# Substitutions in a minibinder against a Paracoccus HEPN domain protein

The starting design was an 82-residue minibinder that laid a four-stranded sheet across helices and loops of its target, a MAE-28990/MAE-18760-like HEPN domain-containing protein from Paracoccus. Nothing was measured in the lab; every structure and effect on binding here was computed.

Target sequence, possibly one domain of the protein: MTMPRANNRLPTDFAAALGHAVSGFGFLEEALKRAIFSLSLEGLGKKPDDRALAAFLQRMEEIGDDTMGTLIDQFLAQAGRARIADRKELAADLRRIRHSRNLLCHASWKVSPRKDYWHPSFLNTRGEVYPDDLSVPDLDAIHDLTLATAARIIEIMRATGIEGEWLGASGAVE

Starting binder: MIFFFFKSDDVFVIMLIDGDRVILVVFERDDNGWEPKARVVLDRDEEDEFEREFEERIKEGEDDDEDLARIIFRYFRERFGI

Backbone model:
């Protein structure tokens, strides 16, 4: 009798899809931080006084330690101030992604009676509701939504013009 | 994503380090507030050069936040003509 494999080893295709989805969450967090910075700097105006600049800096220092939930809330607040047209749709998508991220990053994976599916098991204290079992296509859909949402946030960031304006010098500007 | 801030009476610098990018935003004080003077995205070679120049000036004993803001502003004025 051979010793059983480690019971937490997933099939290669499922593990790869999970890894891509998790990588996508990291990319989205980066996009959120960059967009919050750009929108907040734009919101500062053309010539901030001492108080406005100090408040901006305090907010930016806090952003470095924020959870994804806090980053989403701050981004949506800035998008609201800037009157971003699809803010409501972004909020819905970001809420879905946050839920998926919490599930995928904290669940332990159990065998499912459904072929090619896995059960994401995790404990919470708020009236346990286990999600549906997930397949590779389900993970791919989470990844696709995450990247598409990050791309929309990057478009909003770039529309601020912060990265395209060189104030008073000729140098490396993206 | 990491922020550094350097402030003197007349120069304010925000340095944003974001993966393989360094973004600098430079303000100069006048009577009416903080005038944006420069926004620069440094590539890898420019970042390395900036780090060498910055370290050299710190070795000269200039490590107060006010002095650091002026060092960065002077570097950018010389390098990028602001």
């Amino acid at each position: 009798m051979t010793m059983p494999r480690a019971n937490n080893r997933l099939p290669t295709d499922f593990a790869a899809a999970l890894g891509h989805a998790v990588s996508g969450f990291g990319f989205l967090e980066e996009a959120l931080k960059r967009a919050i910075f750009s929108l907040s700097l734009e919101g500062l105006g053309k010539k901030p006084d001492d108080r406005a600049l100090a408040a901006f800096l305090q907010r930016m220092e806090e952003i470095g330690d924020d959870t994804m939930g806090t980053l989403i809330d701050q981004f949506l607040a800035q998008a609201g101030r800037a009157r971003i047209a699809d803010r409501k749709e972004l909020a819905a998508d970001l809420r879905r992604i946050r839920h998926s991220r919490n599930l995928l990053c904290h669940a332990s994976w159990k065998v499912s009676p459904r072929k090619d599916y896995w059960h994401p098991s995790f404990l919470n204290t708020r009236g346990e509701v286990y999600p549906d079992d997930l397949s590779v296509p389900d993970l791919d859909a989470i990844h696709d939504l995450t990247l598409a949402t990050a791309a929309r946030i990057i478009e909003i960031m770039r529309a601020t013009g912060i990265e395209g304006e060189w104030l008073g010098a000729s140098g490396a500007v993206e | 994503m990491i922020f550094f801030f350097f402030k003197s009476d007349d120069v304010f610098v925000i340095m944003l380090i974001d993966g393989d990018r360094v973004i600098l935003v430079v303000f100069e004080r006048d009577d009416n507030g903080w005038e944006p003077k420069a926004r620069v995205v440094l590539d890898r070679d420019e970042e390395d050069e900036f780090e060498r120049e910055f370290e050299e000036r710190i070795k000269e004993g200039e490590d107060d936040d006010e002095d650091l803001a002026r060092i960065i502003f002077r570097y950018f004025r010389e390098r990028f003509g602001i």

The binder's Phe3, Phe5, Phe12, Ile14, Leu16 and Val25 covered a hydrophobic surface that included target Phe37, Leu41, Leu53 and Leu57. Nearby, binder Arg29 paired with target Asp50, and binder Asp30 and Glu35 with target Lys47. Binder Asp18 and Arg21 sat near target Arg34, while the fourth strand ran past target Ile162.

## Arg29Met

In the computational screen, Arg29Met was predicted to weaken binding. Arginine on the third strand had formed a salt bridge with target Asp50, which neutral methionine cannot do. The variant could not be placed reliably on the target, so the lost bridge was only a likely explanation. The starting design remained the running best.

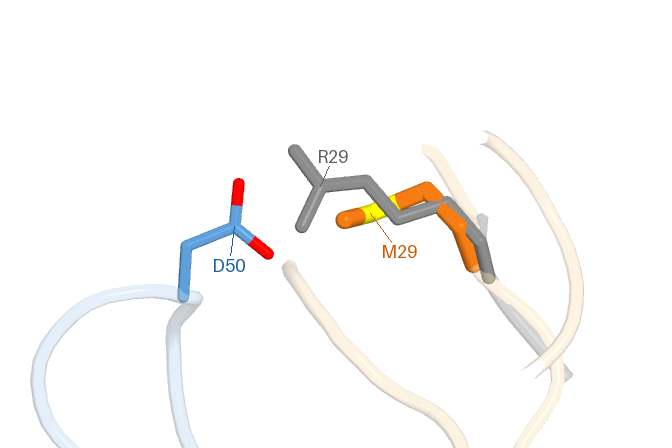
Arg29Met beside target Asp50, with the old side chain in gray, the new one in orange and the target in blue. In every panel, a dashed line is a polar contact in that particular model; a bond that most other predictions lack is treated as absent in the text.

## Ile14Met + Arg39His

For binding to the target, Ile14Met + Arg39His was predicted to be about neutral. On the second strand, Met14 kept target Phe56 but exchanged Leu57 for Phe37 and Leu41. On the fourth, His39 left target Ile162 and hydrogen-bonded to the backbone of Ala169 and Gly171. The shifted pose seemed to trade comparable contacts, and neither substitution was kept.

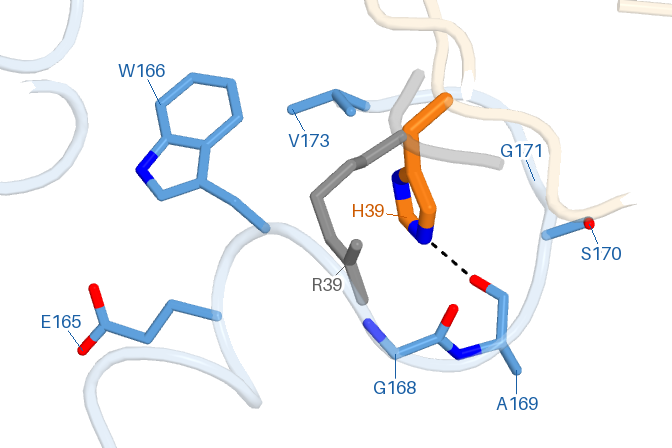
Arg39His with target residues including Trp166, Ala169 and Gly171.

## Arg39Lys

After Arg39Lys, the binder was predicted to hold the target more tightly than the running best did. Arginine had rested against target Ile162. With the binder repositioned, lysine hydrogen-bonded to the target backbone at Ile162, Gly164, Trp166 and Gly168. Its compact ammonium group probably fitted among the loop's carbonyls better than a broad guanidinium. Lys39 was carried forward.

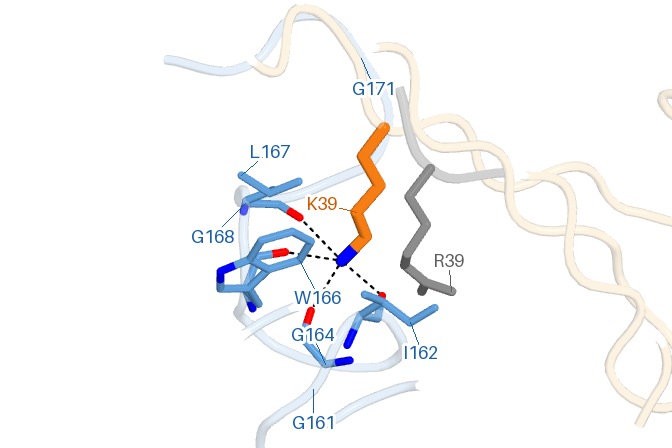
Arg39Lys with the target loop around Ile162, Gly164, Trp166 and Gly168.

## Arg21Glu + Val40Lys

Arg21Glu + Val40Lys greatly improved predicted affinity. Arg21, on the third strand, had paired with target Glu163 but lay close to the positive Arg158; glutamate instead formed a salt bridge with target Arg34. Val40, on the fourth strand, had only grazed target Ser170, whereas lysine bridged to target Glu165.

Better charge matching was a plausible cause, although the pose moved and neither substitution was tested alone. Both were kept.

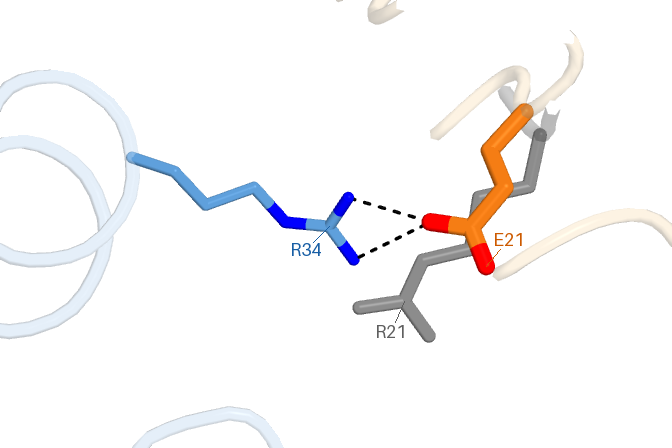
Arg21Glu beside target Arg34, with the old binder laid onto the new pose.

## Leu16Arg + Arg29Tyr

The Leu16Arg + Arg29Tyr variant's predicted affinity sank far below the running best. No dependable pose emerged. Leu16, on the second strand, had packed against target Phe37, so arginine presumably brought a charge into a hydrophobic spot. Tyrosine, like methionine earlier, could not replace the salt bridge to target Asp50. The pair was dropped.

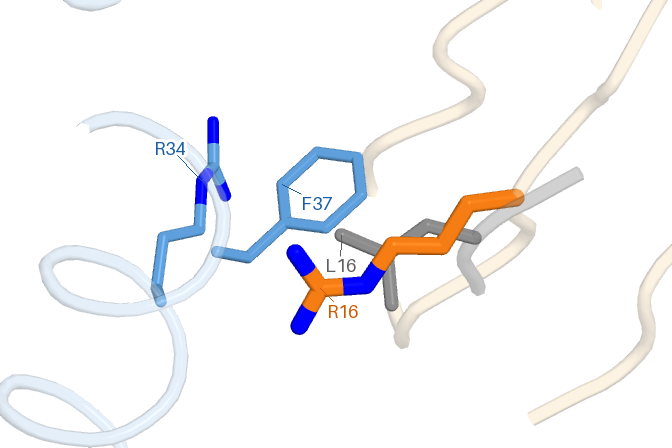
Leu16Arg near target Arg34 and Phe37, with the variant laid onto the earlier design's pose.

## Phe5Tyr + Asp18Ser + Val41Ile

In the screen, Phe5Tyr + Asp18Ser + Val41Ile was predicted to strengthen binding. Asp18, on the second strand, had bridged to target Arg34 while sitting near the like-charged Glu30. Serine gave up that bridge and hydrogen-bonded to Glu30, as did the backbone of binder Gly19. Tyr5 stayed against target Leu57, and Ile41 kept valine's contacts with target Glu165.

Relief of charge repulsion may have helped, but the individual contributions were not separated. All three were carried forward.

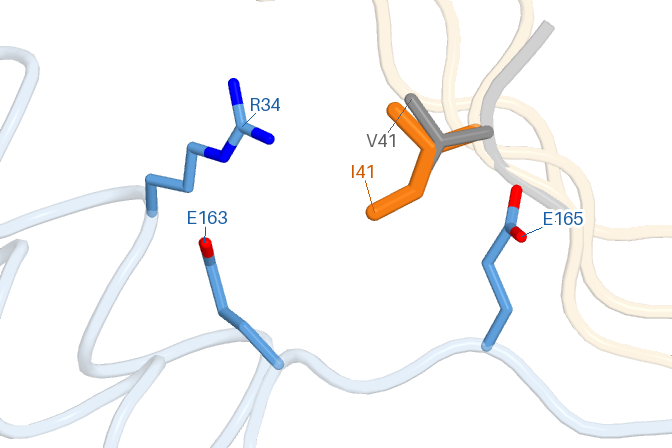
Val41Ile with target Arg34, Glu163 and Glu165.

## Val25Leu + Ala38Pro

Against this target, Val25Leu + Ala38Pro was computed to be unfavorable. Leu25 reached target Phe37 as well as Leu41, and Pro38 settled against target Leu167. However, the pose shifted and binder Ile14 lost target Phe37 and Phe56. Leucine may have crowded its neighbor, or proline may have distorted the fourth strand. Neither was retained.

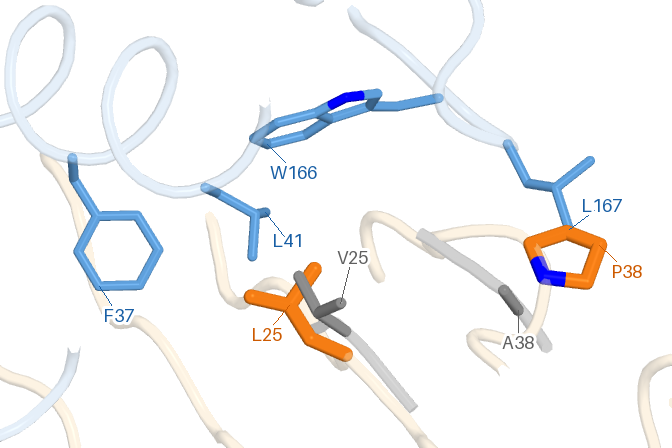
Val25Leu and Ala38Pro with target Phe37, Leu41, Trp166 and Leu167.

## Glu21Trp + Ile82Tyr

After Glu21Trp + Ile82Tyr, the modelled binder held on more loosely than the running best. Trp21 lay against target Arg34, Ile154 and Met157 but sacrificed the salt bridge to Arg34. At the binder's C-terminus, tyrosine lost isoleucine's contact with target Leu167. The added bulk apparently did not repay these losses, and the variant was set aside.

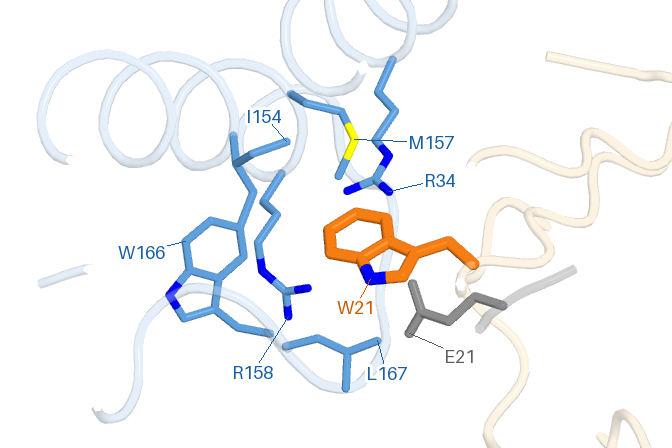
Glu21Trp with target residues including Arg34, Ile154 and Met157.

## Ser18Phe + Asp30Glu + Lys39Arg

Ser18Phe + Asp30Glu + Lys39Arg weakened predicted affinity. Phe18 leaned on target Arg34, and the hydrogen bonds to target Glu30 disappeared. The binder's new Glu30 touched target Lys47 without aspartate's salt bridge. Arg39 kept the bonds to the target backbone at Ile162 and Trp166 but lost Leu41. With the pose also shifting, any of these could have contributed. None was kept.

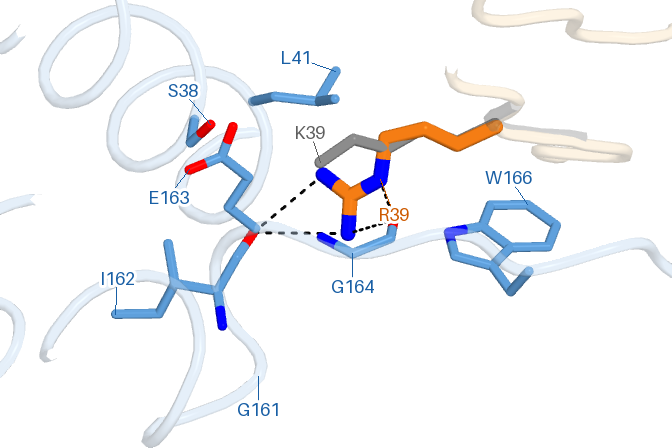
Lys39Arg with target residues including Leu41, Ile162 and Trp166.

## Arg74Asn

Arg74Asn was predicted to leave binding essentially unchanged. Neither residue at this site on the binder's second helix made a lasting contact with the target, which probably explained the result. A new hydrogen bond from binder Tyr5 to target Glu61 brought no evident benefit, and Arg74 stayed.

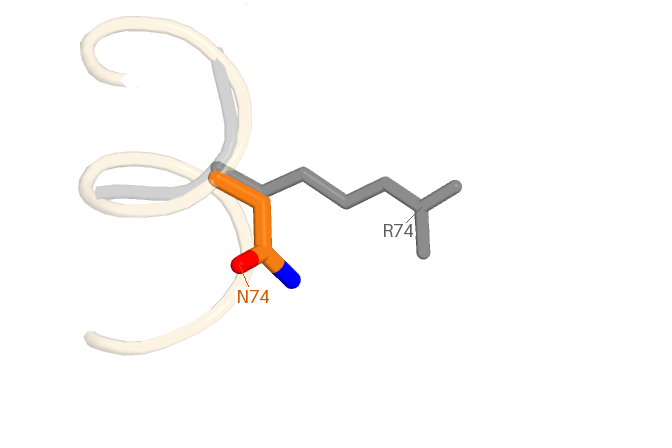
Arg74Asn, with no target residue close enough to draw.

## Pro36Leu + Phe80Tyr

The prediction for Pro36Leu + Phe80Tyr was unfavorable. Leu36, on the fourth strand, added a backbone hydrogen bond to target Lys46 and packing against Leu167. On the second helix, Tyr80 met target Trp166, where phenylalanine had only brushed Leu167. Binder Asp30 and Glu35 meanwhile lost interactions with target Lys47. These mixed changes did not clearly explain the decline, and the pair was dropped.

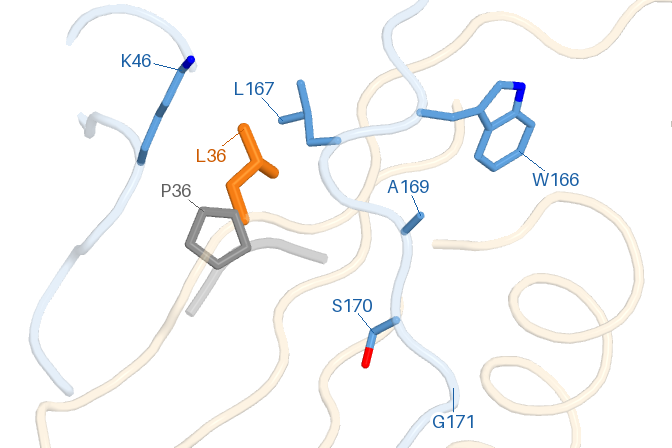
Pro36Leu with target residues including Lys46, Trp166 and Leu167.

## Phe27Tyr + Glu35Val + Lys37Arg

After Phe27Tyr + Glu35Val + Lys37Arg, the binder was expected to hold on about as tightly as the running best. Tyr27, on the third strand, kept target Pro48 and added Leu41 and Trp166. On the fourth, Val35 lost the salt bridge to target Lys47, and Arg37 lost a backbone hydrogen bond to target Gly168. Extra packing may have offset the polar losses. The running best was unchanged.

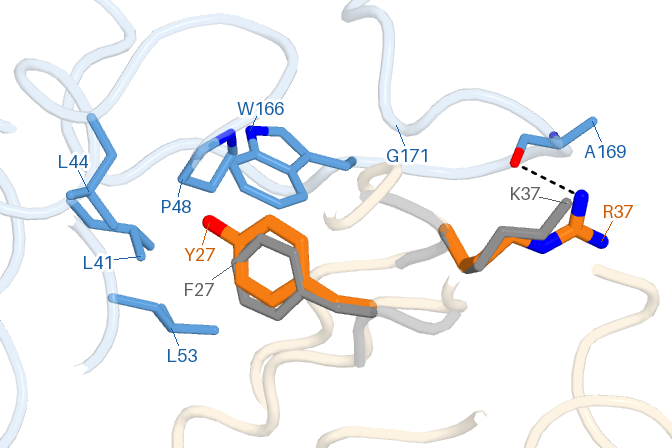
Phe27Tyr and Lys37Arg with target residues including Leu41, Pro48 and Trp166.

## Phe3Lys

Phe3Lys lowered computed affinity for the target. From the first strand, phenylalanine had contacted target Phe37, Leu57, Met60 and Glu61, while lysine found no stable partner. This mostly hydrophobic patch probably needed the cover of a nonpolar side chain. Phe3 was retained.

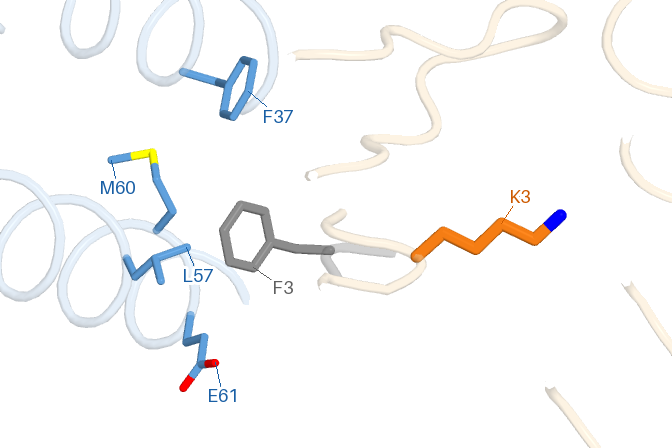
Phe3Lys with target Phe37, Leu57, Met60 and Glu61.

## Ile23Gln + Lys39Met

The Ile23Gln + Lys39Met variant's expected affinity fell far below the running best. Ile23, on the third strand, had packed against target Arg34, which glutamine only skimmed. Met39 touched target Ile162, Glu163 and Leu167 but lost the hydrogen bonds to Ile162 and Trp166. Binder Lys40 also lost its bridge to target Glu165.

Methionine's side chain cannot donate hydrogen bonds, which may have loosened the hold on the loop, though Gln23 could have shared the blame. Both were discarded.

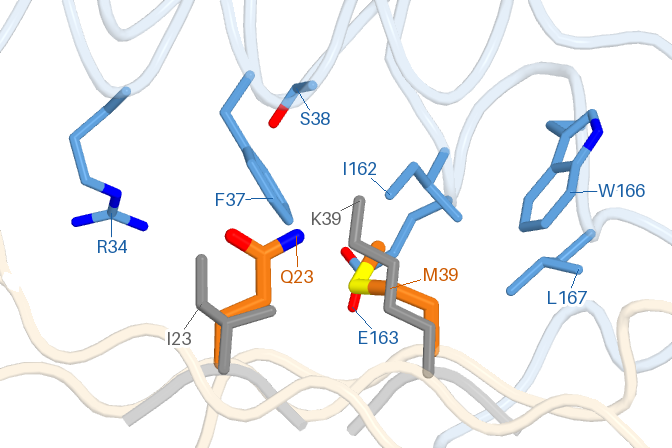
Lys39Met and Ile23Gln with target residues including Arg34, Ile162 and Trp166.

## Phe12Val + Ile82Leu

In the screen, Phe12Val + Ile82Leu was predicted to strengthen binding. Val12, on the second strand, kept target Leu53 but gave up Leu57, and Leu82 touched target Leu167 as isoleucine had. Elsewhere, binder Met1, Tyr5 and Leu16 gained packing against target Glu30, Glu61 and Arg34, respectively.

The substituted residues' own contacts did not explain the gain; perhaps the smaller valine let the sheet settle better. Both were carried forward.

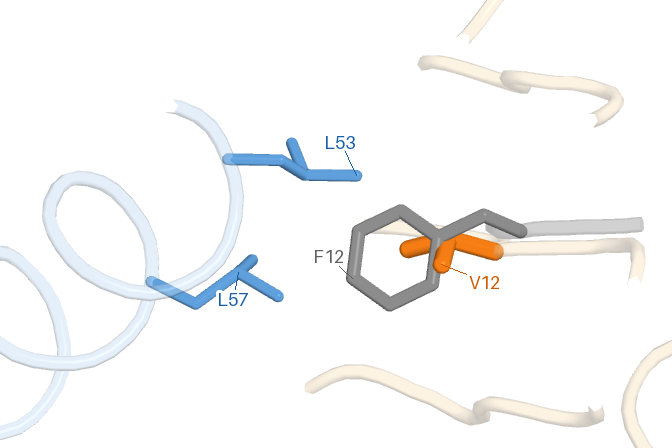
Phe12Val with target Leu53 and Leu57.

## Phe3Glu + Lys37Pro + Lys39Met

For binding to the target, Phe3Glu + Lys37Pro + Lys39Met was predicted to be strongly unfavorable. Glu3, like lysine before it, lost contact with the hydrophobic patch. Met39 again lacked the hydrogen bonds to target Ile162 and Trp166. Pro37 packed against target Leu41 and Trp166, where lysine had hardly engaged the target, but it may have strained the fourth strand. The damage could not be assigned to one substitution, and none was kept.

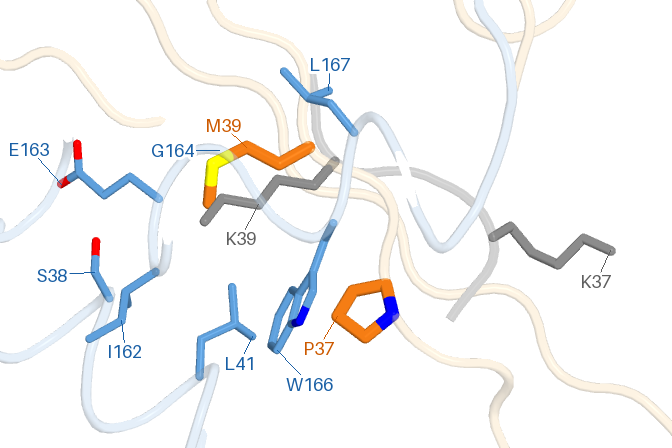
Lys39Met and Lys37Pro with target residues including Leu41, Ile162 and Trp166.

## The final design and what the target favors

The best design overall was the Phe12Val + Ile82Leu variant, predicted to bind far better than the start and with a confidently modelled interface. In full, it carried Phe5Tyr + Phe12Val + Asp18Ser + Arg21Glu + Arg39Lys + Val40Lys + Val41Ile + Ile82Leu.

Final binder: MIFFYFKSDDVVVIMLISGDEVILVVFERDDNGWEPKAKKILDRDEEDEFEREFEERIKEGEDDDEDLARIIFRYFRERFGL

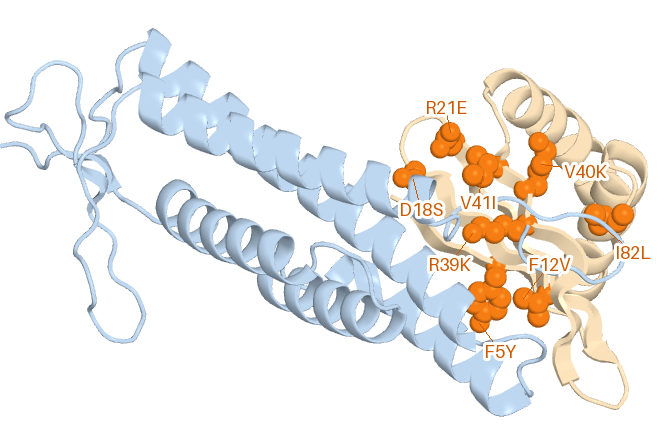
The final complex, with the target pale blue, the binder pale orange and the side chains that differ from the start as orange spheres.

The predictions favored a nonpolar sheet face over target Phe37, Leu41, Leu53, Leu57 and Met60. Binder Phe3 had the clearest support, with Ile14, Leu16, Ile23 and Val25 completing the surface. A small valine sufficed at position 12.

Around that core, they favored matched polar partners: binder Arg29 for target Asp50, binder Glu21 for target Arg34, binder Lys40 for target Glu165, binder Asp30 for target Lys47, and binder Ser18 for target Glu30. Only the first pairing was probed by a lone substitution. At binder position 39, they preferred lysine, hydrogen-bonded to the target's loop backbone, even over arginine.

They argued against charge at binder position 3 and against removing Arg29. From combined substitutions, and so less certainly, they also disfavored polar residues at 16 and 23, methionine at 39, and aromatic bulk in place of the polar contacts at 18 and 21.